Engineer: This site on an NADP-dependent oxidoreductase domain-containing protein from Eubacteriales mixes greasy side chains, exposed backbone and arginines. How can a minibinder cover the grease while satisfying the polar groups?

The target is: MILHWPFANYYNAWRELEKLYEEGKLRAIGVSNFEPGQLVDLIAYNRIVPAIDQIETNLYCQRAEERKWLDKKNVAHMAYAPLGQGNRNEMFSEPEVTALAEKYQKSTTQILLRFLTQKGIIVIPRSTKPEHIRENFDIFDFILTEDELSKLTALDQKTALIGNPNNPELVEMSLTW

The starting binder is: QDRWEVVPLDEDDAGFFDGDSSFAFAVKKNGKLVMVVPFASDDDDPEVTEREAEEAKDILEEAVEERN

Backbone model:
Amino acid sequence: MILHWPFANYYNAWRELEKLYEEGKLRAIGVSNFEPGQLVDLIAYNRIVPAIDQIETNLYCQRAEERKWLDKKNVAHMAYAPLGQGNRNEMFSEPEVTALAEKYQKSTTQILLRFLTQKGIIVIPRSTKPEHIRENFDIFDFILTEDELSKLTALDQKTALIGNPNNPELVEMSLTW
Amino acid sequence: QDRWEVVPLDEDDAGFFDGDSSFAFAVKKNGKLVMVVPFASDDDDPEVTEREAEEAKDILEEAVEERN
Repeated sequence: MILHWPFANYYNAWRELEKLYEEGKLRAIGVSNFEPGQLVDLIAYNRIVPAIDQIETNLYCQRAEERKWLDKKNVAHMAYAPLGQGNRNEMFSEPEVTALAEKYQKSTTQILLRFLTQKGIIVIPRSTKPEHIRENFDIFDFILTEDELSKLTALDQKTALIGNPNNPELVEMSLTW
Repeated sequence: QDRWEVVPLDEDDAGFFDGDSSFAFAVKKNGKLVMVVPFASDDDDPEVTEREAEEAKDILEEAVEERN
């Protein structure tokens, strides 16, 4: 069970999840869209450390600062939208990505997923056709070099497309959820 | 040597990772989760979706076996 947004009385919501977990009714509890400050605050004043934080993570939103704190708190970093959403064509056309796809004889999808997983990020590549399952898995038979990782890291735009919990308009919209 | 596993997830766990999917597969490397593959067919027919999800599972299990 995941607490999806750090909005409203999320302390009470988390403590309800903690009770269900302690009762054996949930196998794991985690959070989504928590920033480092909110995560540290939640951990400090509650009993159970979240197993995961699921946040938008892809080539243009690489979450370096968030990753640092997730690692420090032993919270798994799980990437939502690992291949982007509305900016997918731009990512897939990046010269550094297409050059690596050529070098390794892989698709641009495979390069992007390998980049994230090689950093220790759990990816969630949704599939609509069985044949894409093999492609998404066939990313563990090659290793990007440190120089290649550095080139991809340089493409970070530090911009989340799906949601920013610090955006007051999103918080106001969430009141109708 | 690295040991790879595929664990099929039930409907509740699949919905946990992707609300539109009734099927998902957890991929583990040496006991650690590295990938979750939610599956939802493009077809609106539940029987086609279930068949394609089983095919996806078989493909992923074969790929994992090749890595082991």

Analyst: Its third strand pairs with the target's backbone, flanked by two helices. Every structure here is computed, and every binding verdict is a prediction from a modelled interface, not a measurement. The best design so far is the reference.

Engineer: Rank D13H, F17Q, V36A and D42N against the reference. D13 pairs with target R27, F17 and V36 touch target M78 and I124, and D42 grazes target T128.

Analyst: The reference is predicted to bind more strongly. The salt bridge and both nonpolar contacts disappear, probably outweighing the backbone bond that A36 keeps.

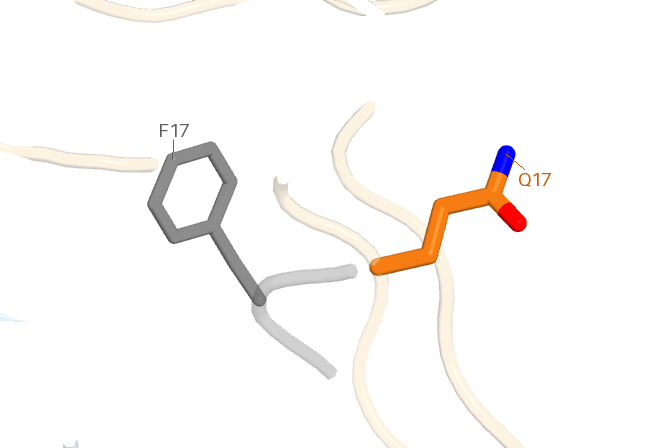
F17Q, with the old binder overlaid and no target residue close enough to draw; close-ups show old side chains gray, new ones orange and target residues blue. The close-ups each come from a single predicted structure, whose polar contacts are dashed; a bond that most other predictions lack is treated as absent in the text.

Engineer: Do F16Y, D20L, L33I and E66K make the binder less sticky? F16 covers target M1, I2 and I52, D20 grazes target R126, L33 meets target I122, and E66 pairs with target R134.

Analyst: Yes, far less sticky in the prediction. I33 keeps its contact, but Y16 only grazes its patch, and L20 and K66 hold nothing. A hydroxyl may suit that greasy patch poorly, and lysine cannot pair with arginine.

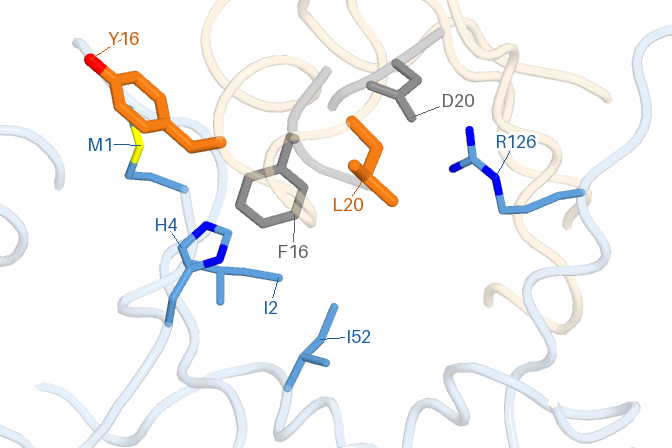
F16Y and D20L near target M1, I2, I52 and R126.

Engineer: Sort L33D, F39Q, A40T and V64Q: stronger, weaker or unchanged? L33 touches target I122, F39 spans target S127 to P130, A40 bonds to that serine's backbone, and V64 meets target F137.

Analyst: A much weaker predicted binder, with no reliable placement. Making three hydrophobic contact residues polar plausibly costs too much.

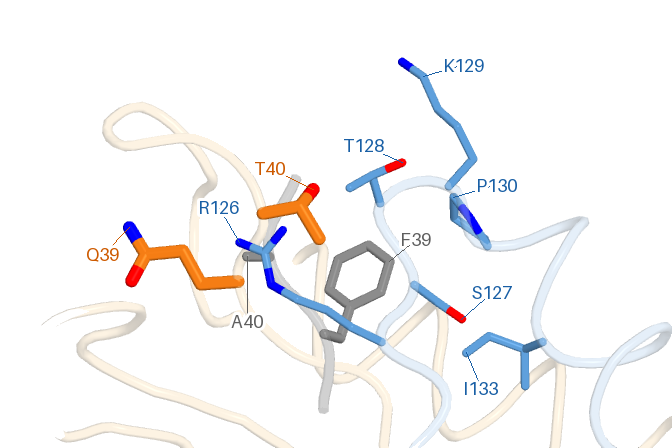
F39Q and A40T overlaid on the earlier pose, beside target R126 to P130.

Engineer: Is the effect of F17L, P38A, D42S and E52G positive, negative or null? F17 touches target M78, P38 target I124, R126 and S127, and E52 target P130; D42 grazes target T128.

Analyst: Null, as modelled. L17 moves to target I124, and A38, having the amide hydrogen proline lacks, adds a backbone bond to target P125. G52 nearly loses contact, perhaps offsetting that.

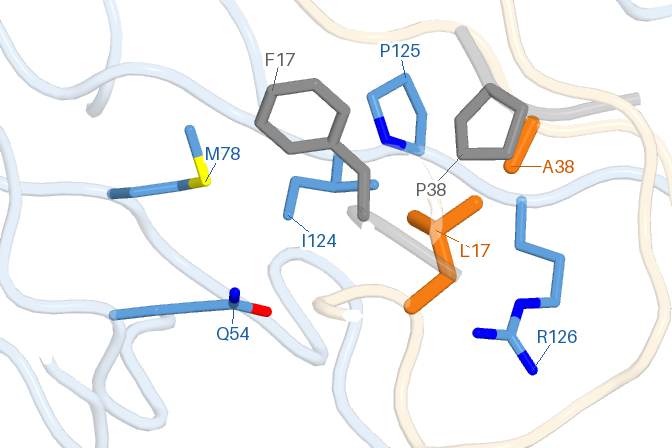
P38A and F17L near target M78, I124 and P125.

Engineer: What do D10S, V27I, F39V and D42E do? D10 pairs with target R27, V27 touches target F137, and F39 and D42 lie along the target's T128 loop.

Analyst: Predicted binding holds steady. I27 keeps its contact and E42 reaches target T128, while S10 and V39 let go. Neither lost contact seems essential.

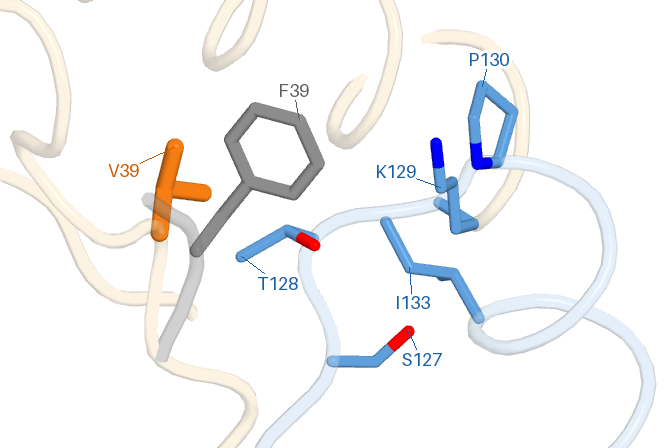
F39V beside target S127 to P130.

Engineer: Could F16M, D18F, V27F and I59V tighten the hold? F16 covers the target's M1 patch, D18 pairs with target R126, V27 meets target F137, and I59 touches target P130 and R134.

Analyst: No, a looser hold is expected. M16 and F27 keep their partners, but F18 trades the salt bridge for target I124, and V59 loses target P130. The added grease apparently fails to compensate.

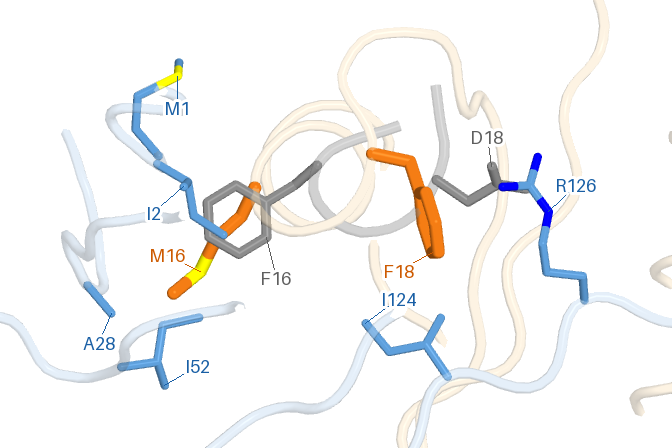
F16M and D18F near target M1, I52, I124 and R126.

Engineer: How do K28Y, P38V, A40I and E47A rank? P38 touches target I124 and R126, both P38 and A40 bond to target S127, and the others lack steady contacts.

Analyst: The variant appears stronger in the model and becomes the reference. V38 adds a backbone bond to target P125, and I40 lies against target R126. Fuller strand pairing may help, though A38 makes that bond too without a net gain. Y28 and A47 stay uninvolved.

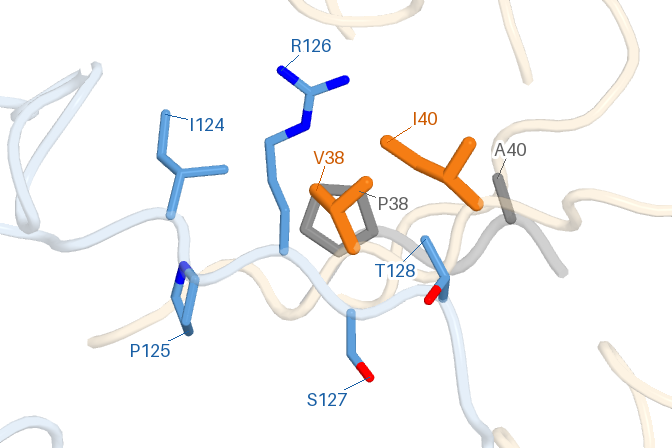
P38V and A40I along target I124 to T128.

Engineer: Is it less sticky with V37S, E52L, E62K and V64Q? In order, the old residues contact target I133, P130, R134 and F137.

Analyst: Yes, predicted stickiness falls sharply, and the pose shifts. S37 meets target F137 and L52 keeps target P130, but K62 and Q64 detach. Reversing a salt-bridging charge and making a greasy contact polar are likely costs.

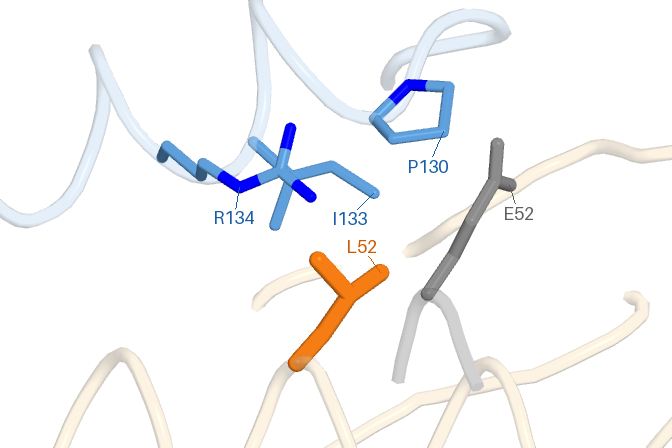
E52L near target P130, I133 and R134, with the old binder overlaid.

Engineer: Which bin for G19P, Y28L, V38P and I40A? G19 and Y28 lack steady contacts; V38 and I40 grip target R126 and the neighboring backbone.

Analyst: Weaker, by prediction. P19 reaches target H4 and P38 target I124, but the backbone bonds from 38 and 40 vanish, suggesting that this strand end matters.

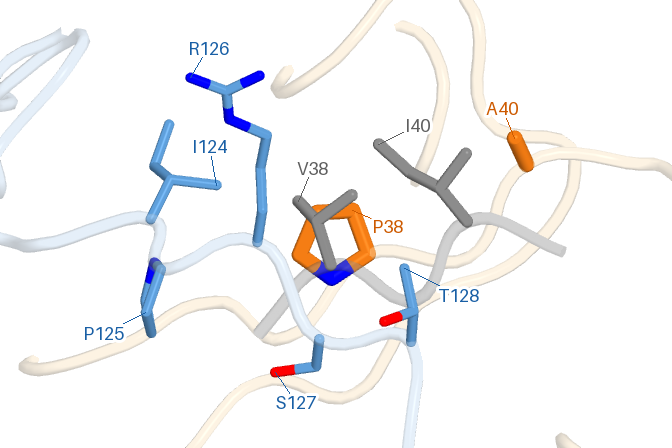
V38P and I40A along target I124 to T128.

Engineer: What is the effect of F17Y, G19P, V27I and V37S? F17 and G19 currently hold nothing, V27 touches target F137, and V37 target I133.

Analyst: Positive for predicted affinity, so all four carry forward. Y17 rests on target M78, I27 keeps target F137, and S37 only grazes the surface. Binder D20 gains a salt bridge to target R126. P19 may stiffen that binder loop, but no substitution is isolated.

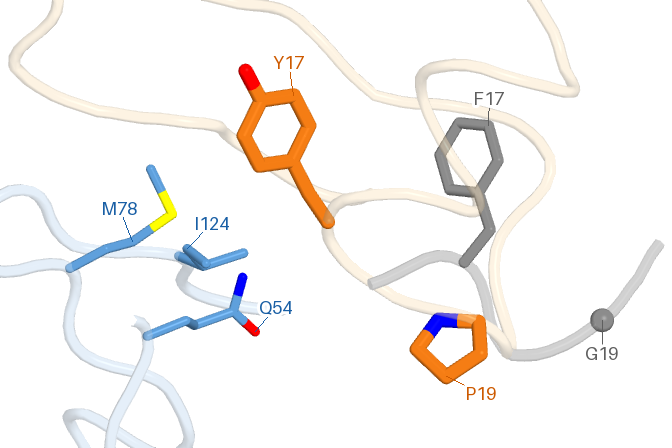
F17Y and G19P near target Q54, M78 and I124, with the old binder overlaid.

Engineer: What about I27Y, L33I, E55D and R67V? The first three touch target F137, I122 and P130 respectively; R67 lies across target F137, F140 and D141.

Analyst: They greatly weaken predicted binding, leaving no trustworthy pose. Valine cannot reproduce arginine's reach or its hydrogen bond to target F140's backbone, and tyrosine may crowd position 27.

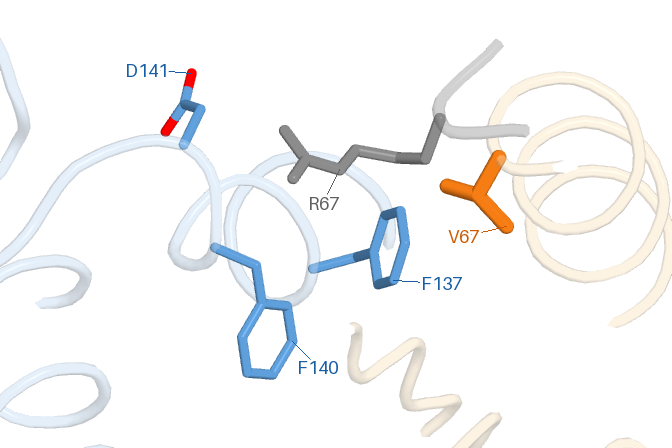
R67V overlaid on the earlier pose, beside target F137, F140 and D141.

Engineer: Could M35L, V38D, I40N and L60M grip tighter? M35 nestles among target V123, P125, N136, F137, I139 and F140. V38 and I40 flank target R126, and L60 covers target I133 and F137.

Analyst: No, the modelled hold is far looser. D38 pairs with target R126, but D20 stops doing so and N40 leaves that arginine. M60 keeps its partners. L35 loses target N136 and I139, perhaps lacking methionine's reach.

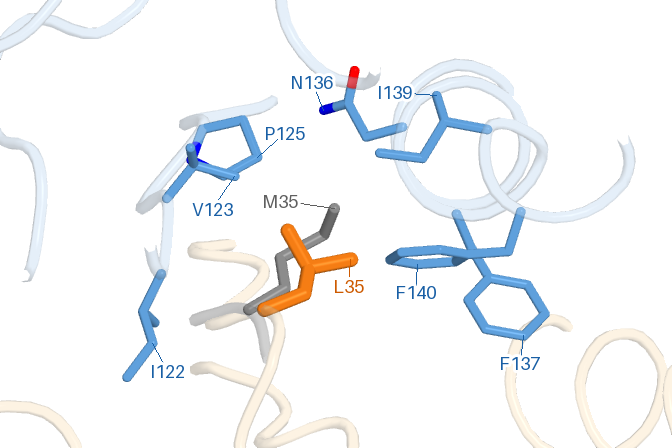
M35L among target V123, P125, N136, F137, I139 and F140.

Engineer: Rank I27Y, L33F, F39Y and I59V. I27 touches target F137, L33 target I122, F39 the target's T128 loop, and I59 target P130 and R134.

Analyst: The reference is predicted to be far stronger. F33 adds target M78 and Y39 bonds to target N136, yet V59 loses target P130, and binder F16, Y17 and D20 shed contacts. The larger side chains may disturb the fit.

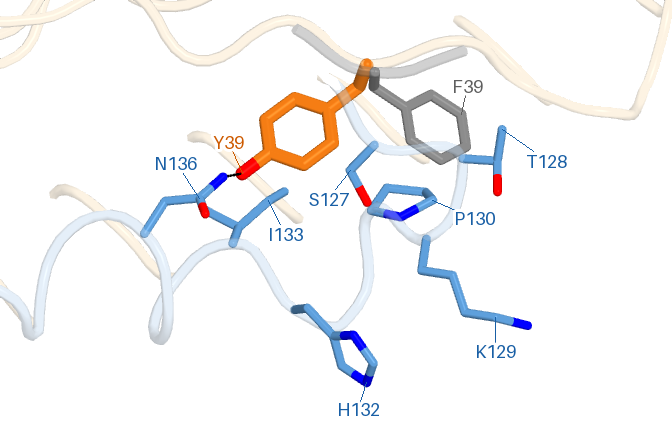
F39Y near target S127, P130, I133 and N136.

Engineer: Do D20M, I27M, I59V and A63M reduce stickiness? D20 pairs with target R126; the others line the target helix from P130 to F137.

Analyst: Yes, in the prediction. M63 adds target D138 and new salt bridges form nearby, but both aspartate bridges to target R126 go, and V59 again loses target P130. Those losses probably dominate.

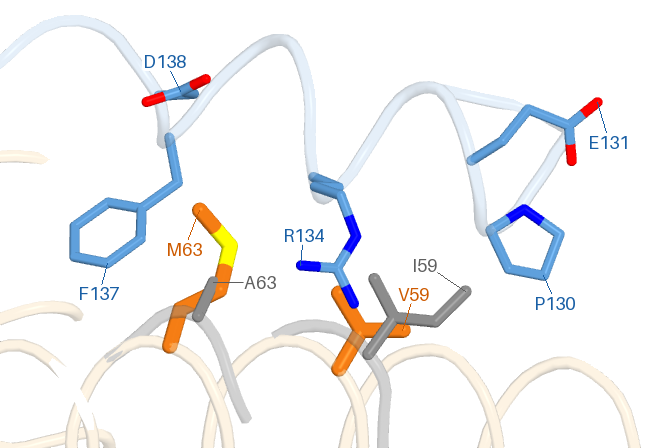
A63M and I59V against target P130, R134, F137 and D138.

Engineer: Which bin for F16P, Y17F, F39V and D42E? F16 covers the target's M1 patch, Y17 touches target M78, and F39 and D42 meet target T128.

Analyst: A weaker predicted binder. P16 and F17 leave their patches, V39 moves to target I133, and E42 stays put. Since F39V and D42E appear together in a neutral design, the first helix is the likelier cause.

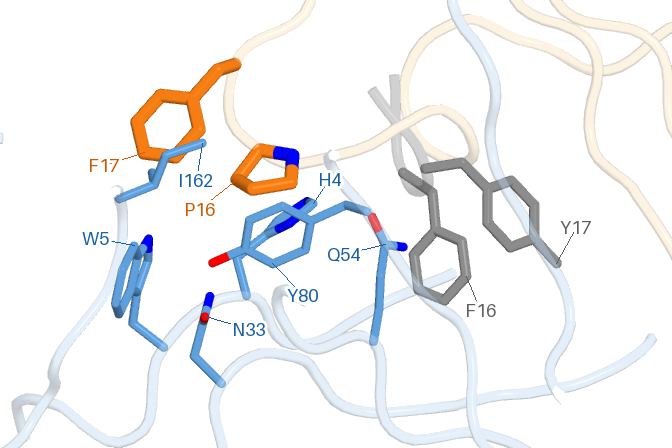
F16P and Y17F near target H4 and Q54, with the old binder overlaid.

Engineer: What is the effect of F16L, I59V, L60Q and A63P? F16 covers the target's M1 patch; the others contact the target helix between P130 and F137.

Analyst: Negative, as computed. The pose shifts, L16 makes only glancing contact, and V59, Q60 and P63 all disengage. Proline probably distorts the binder's helix while glutamine spoils its greasy face.

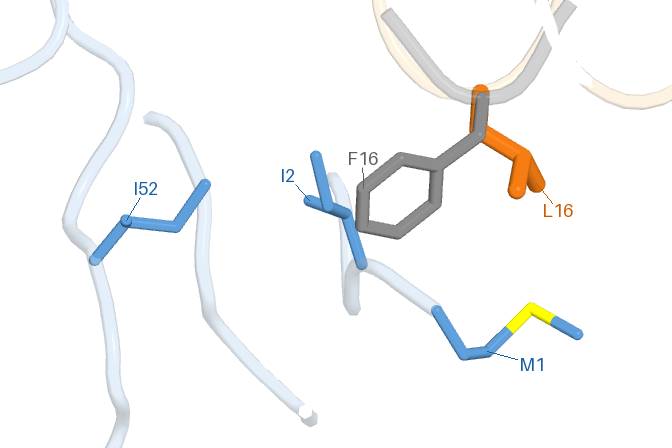
F16L near target M1, I2 and I52.

Engineer: What do F23A, S37V, V38S and F39V do? F23 holds nothing, S37 grazes target I133, V38 bonds to target P125 and S127, and F39 lines the target's T128 loop.

Analyst: Nothing notable to predicted binding. V37 settles against target I133 while V39 nearly detaches. S38 keeps both backbone bonds, suggesting they matter more than valine's side chain.

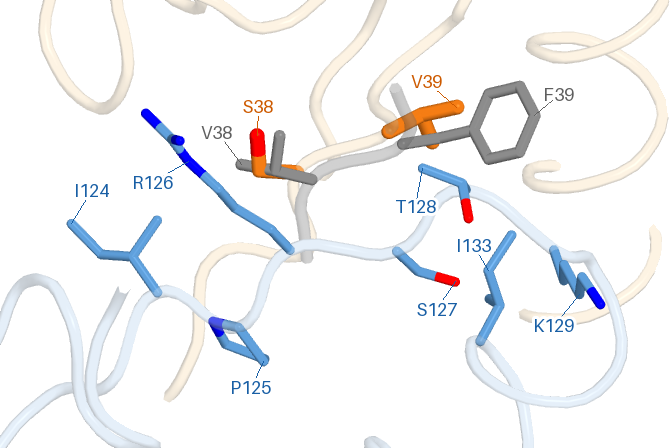
V38S and F39V along target I124 to K129.

Engineer: Could F23G, V38P, D42E and D43S tighten the hold? F23 and D43 lack steady contacts, V38 bonds to target P125 and S127, and D42 touches target T128.

Analyst: No, it is expected to loosen. E42 keeps its contact, but P38 cannot donate the bond to target P125, a likely cost. Glycine may also destabilize the binder's second strand.

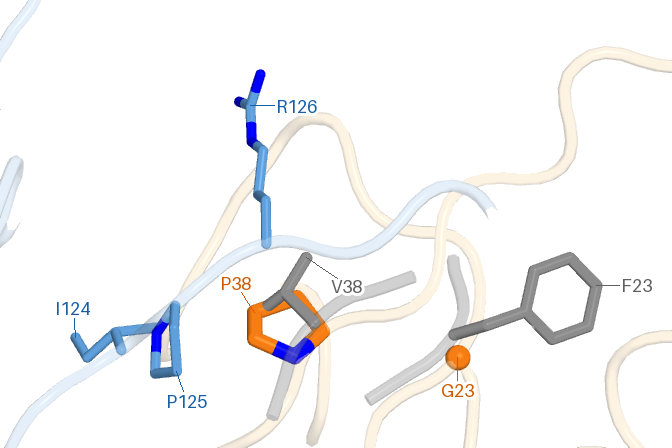
V38P and F23G near target I124, P125 and R126.

Engineer: Which design is best overall, and what does this target want?

Analyst: The best, predicted to outbind the start with a confidently modelled interface, carries F17Y, G19P, V27I, K28Y, V37S, P38V, A40I and E47A: QDRWEVVPLDEDDAGFYDPDSSFAFAIYKNGKLVMVSVFISDDDDPAVTEREAEEAKDILEEAVEERN

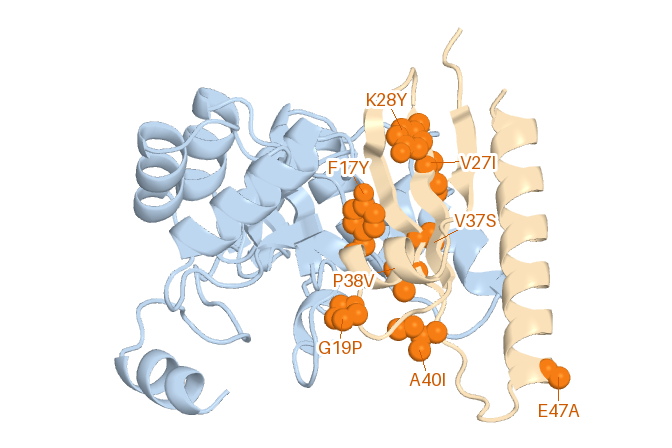
The final complex, with the target pale blue, the binder pale orange and substituted side chains as orange spheres.

Analyst: The predictions favor backbone pairing from binder positions 34, 36, 38 and 40 to target V123, P125 and S127, with an uncharged residue other than proline at 38 and isoleucine at 40. They favor M35 in its pocket, F16 and L33 on their greasy patches, and aspartates at 18 and 20 facing target R126. Against the target helix, they favor nonpolar I27, I59, L60, A63 and V64, plus the long R67. Positions 37, 39 and 42 look more forgiving.

Because substitutions come in groups, the warnings are inferences: avoid tyrosine at 27, shortening I59, polar residues at 60 or 64, and lysines facing target R134.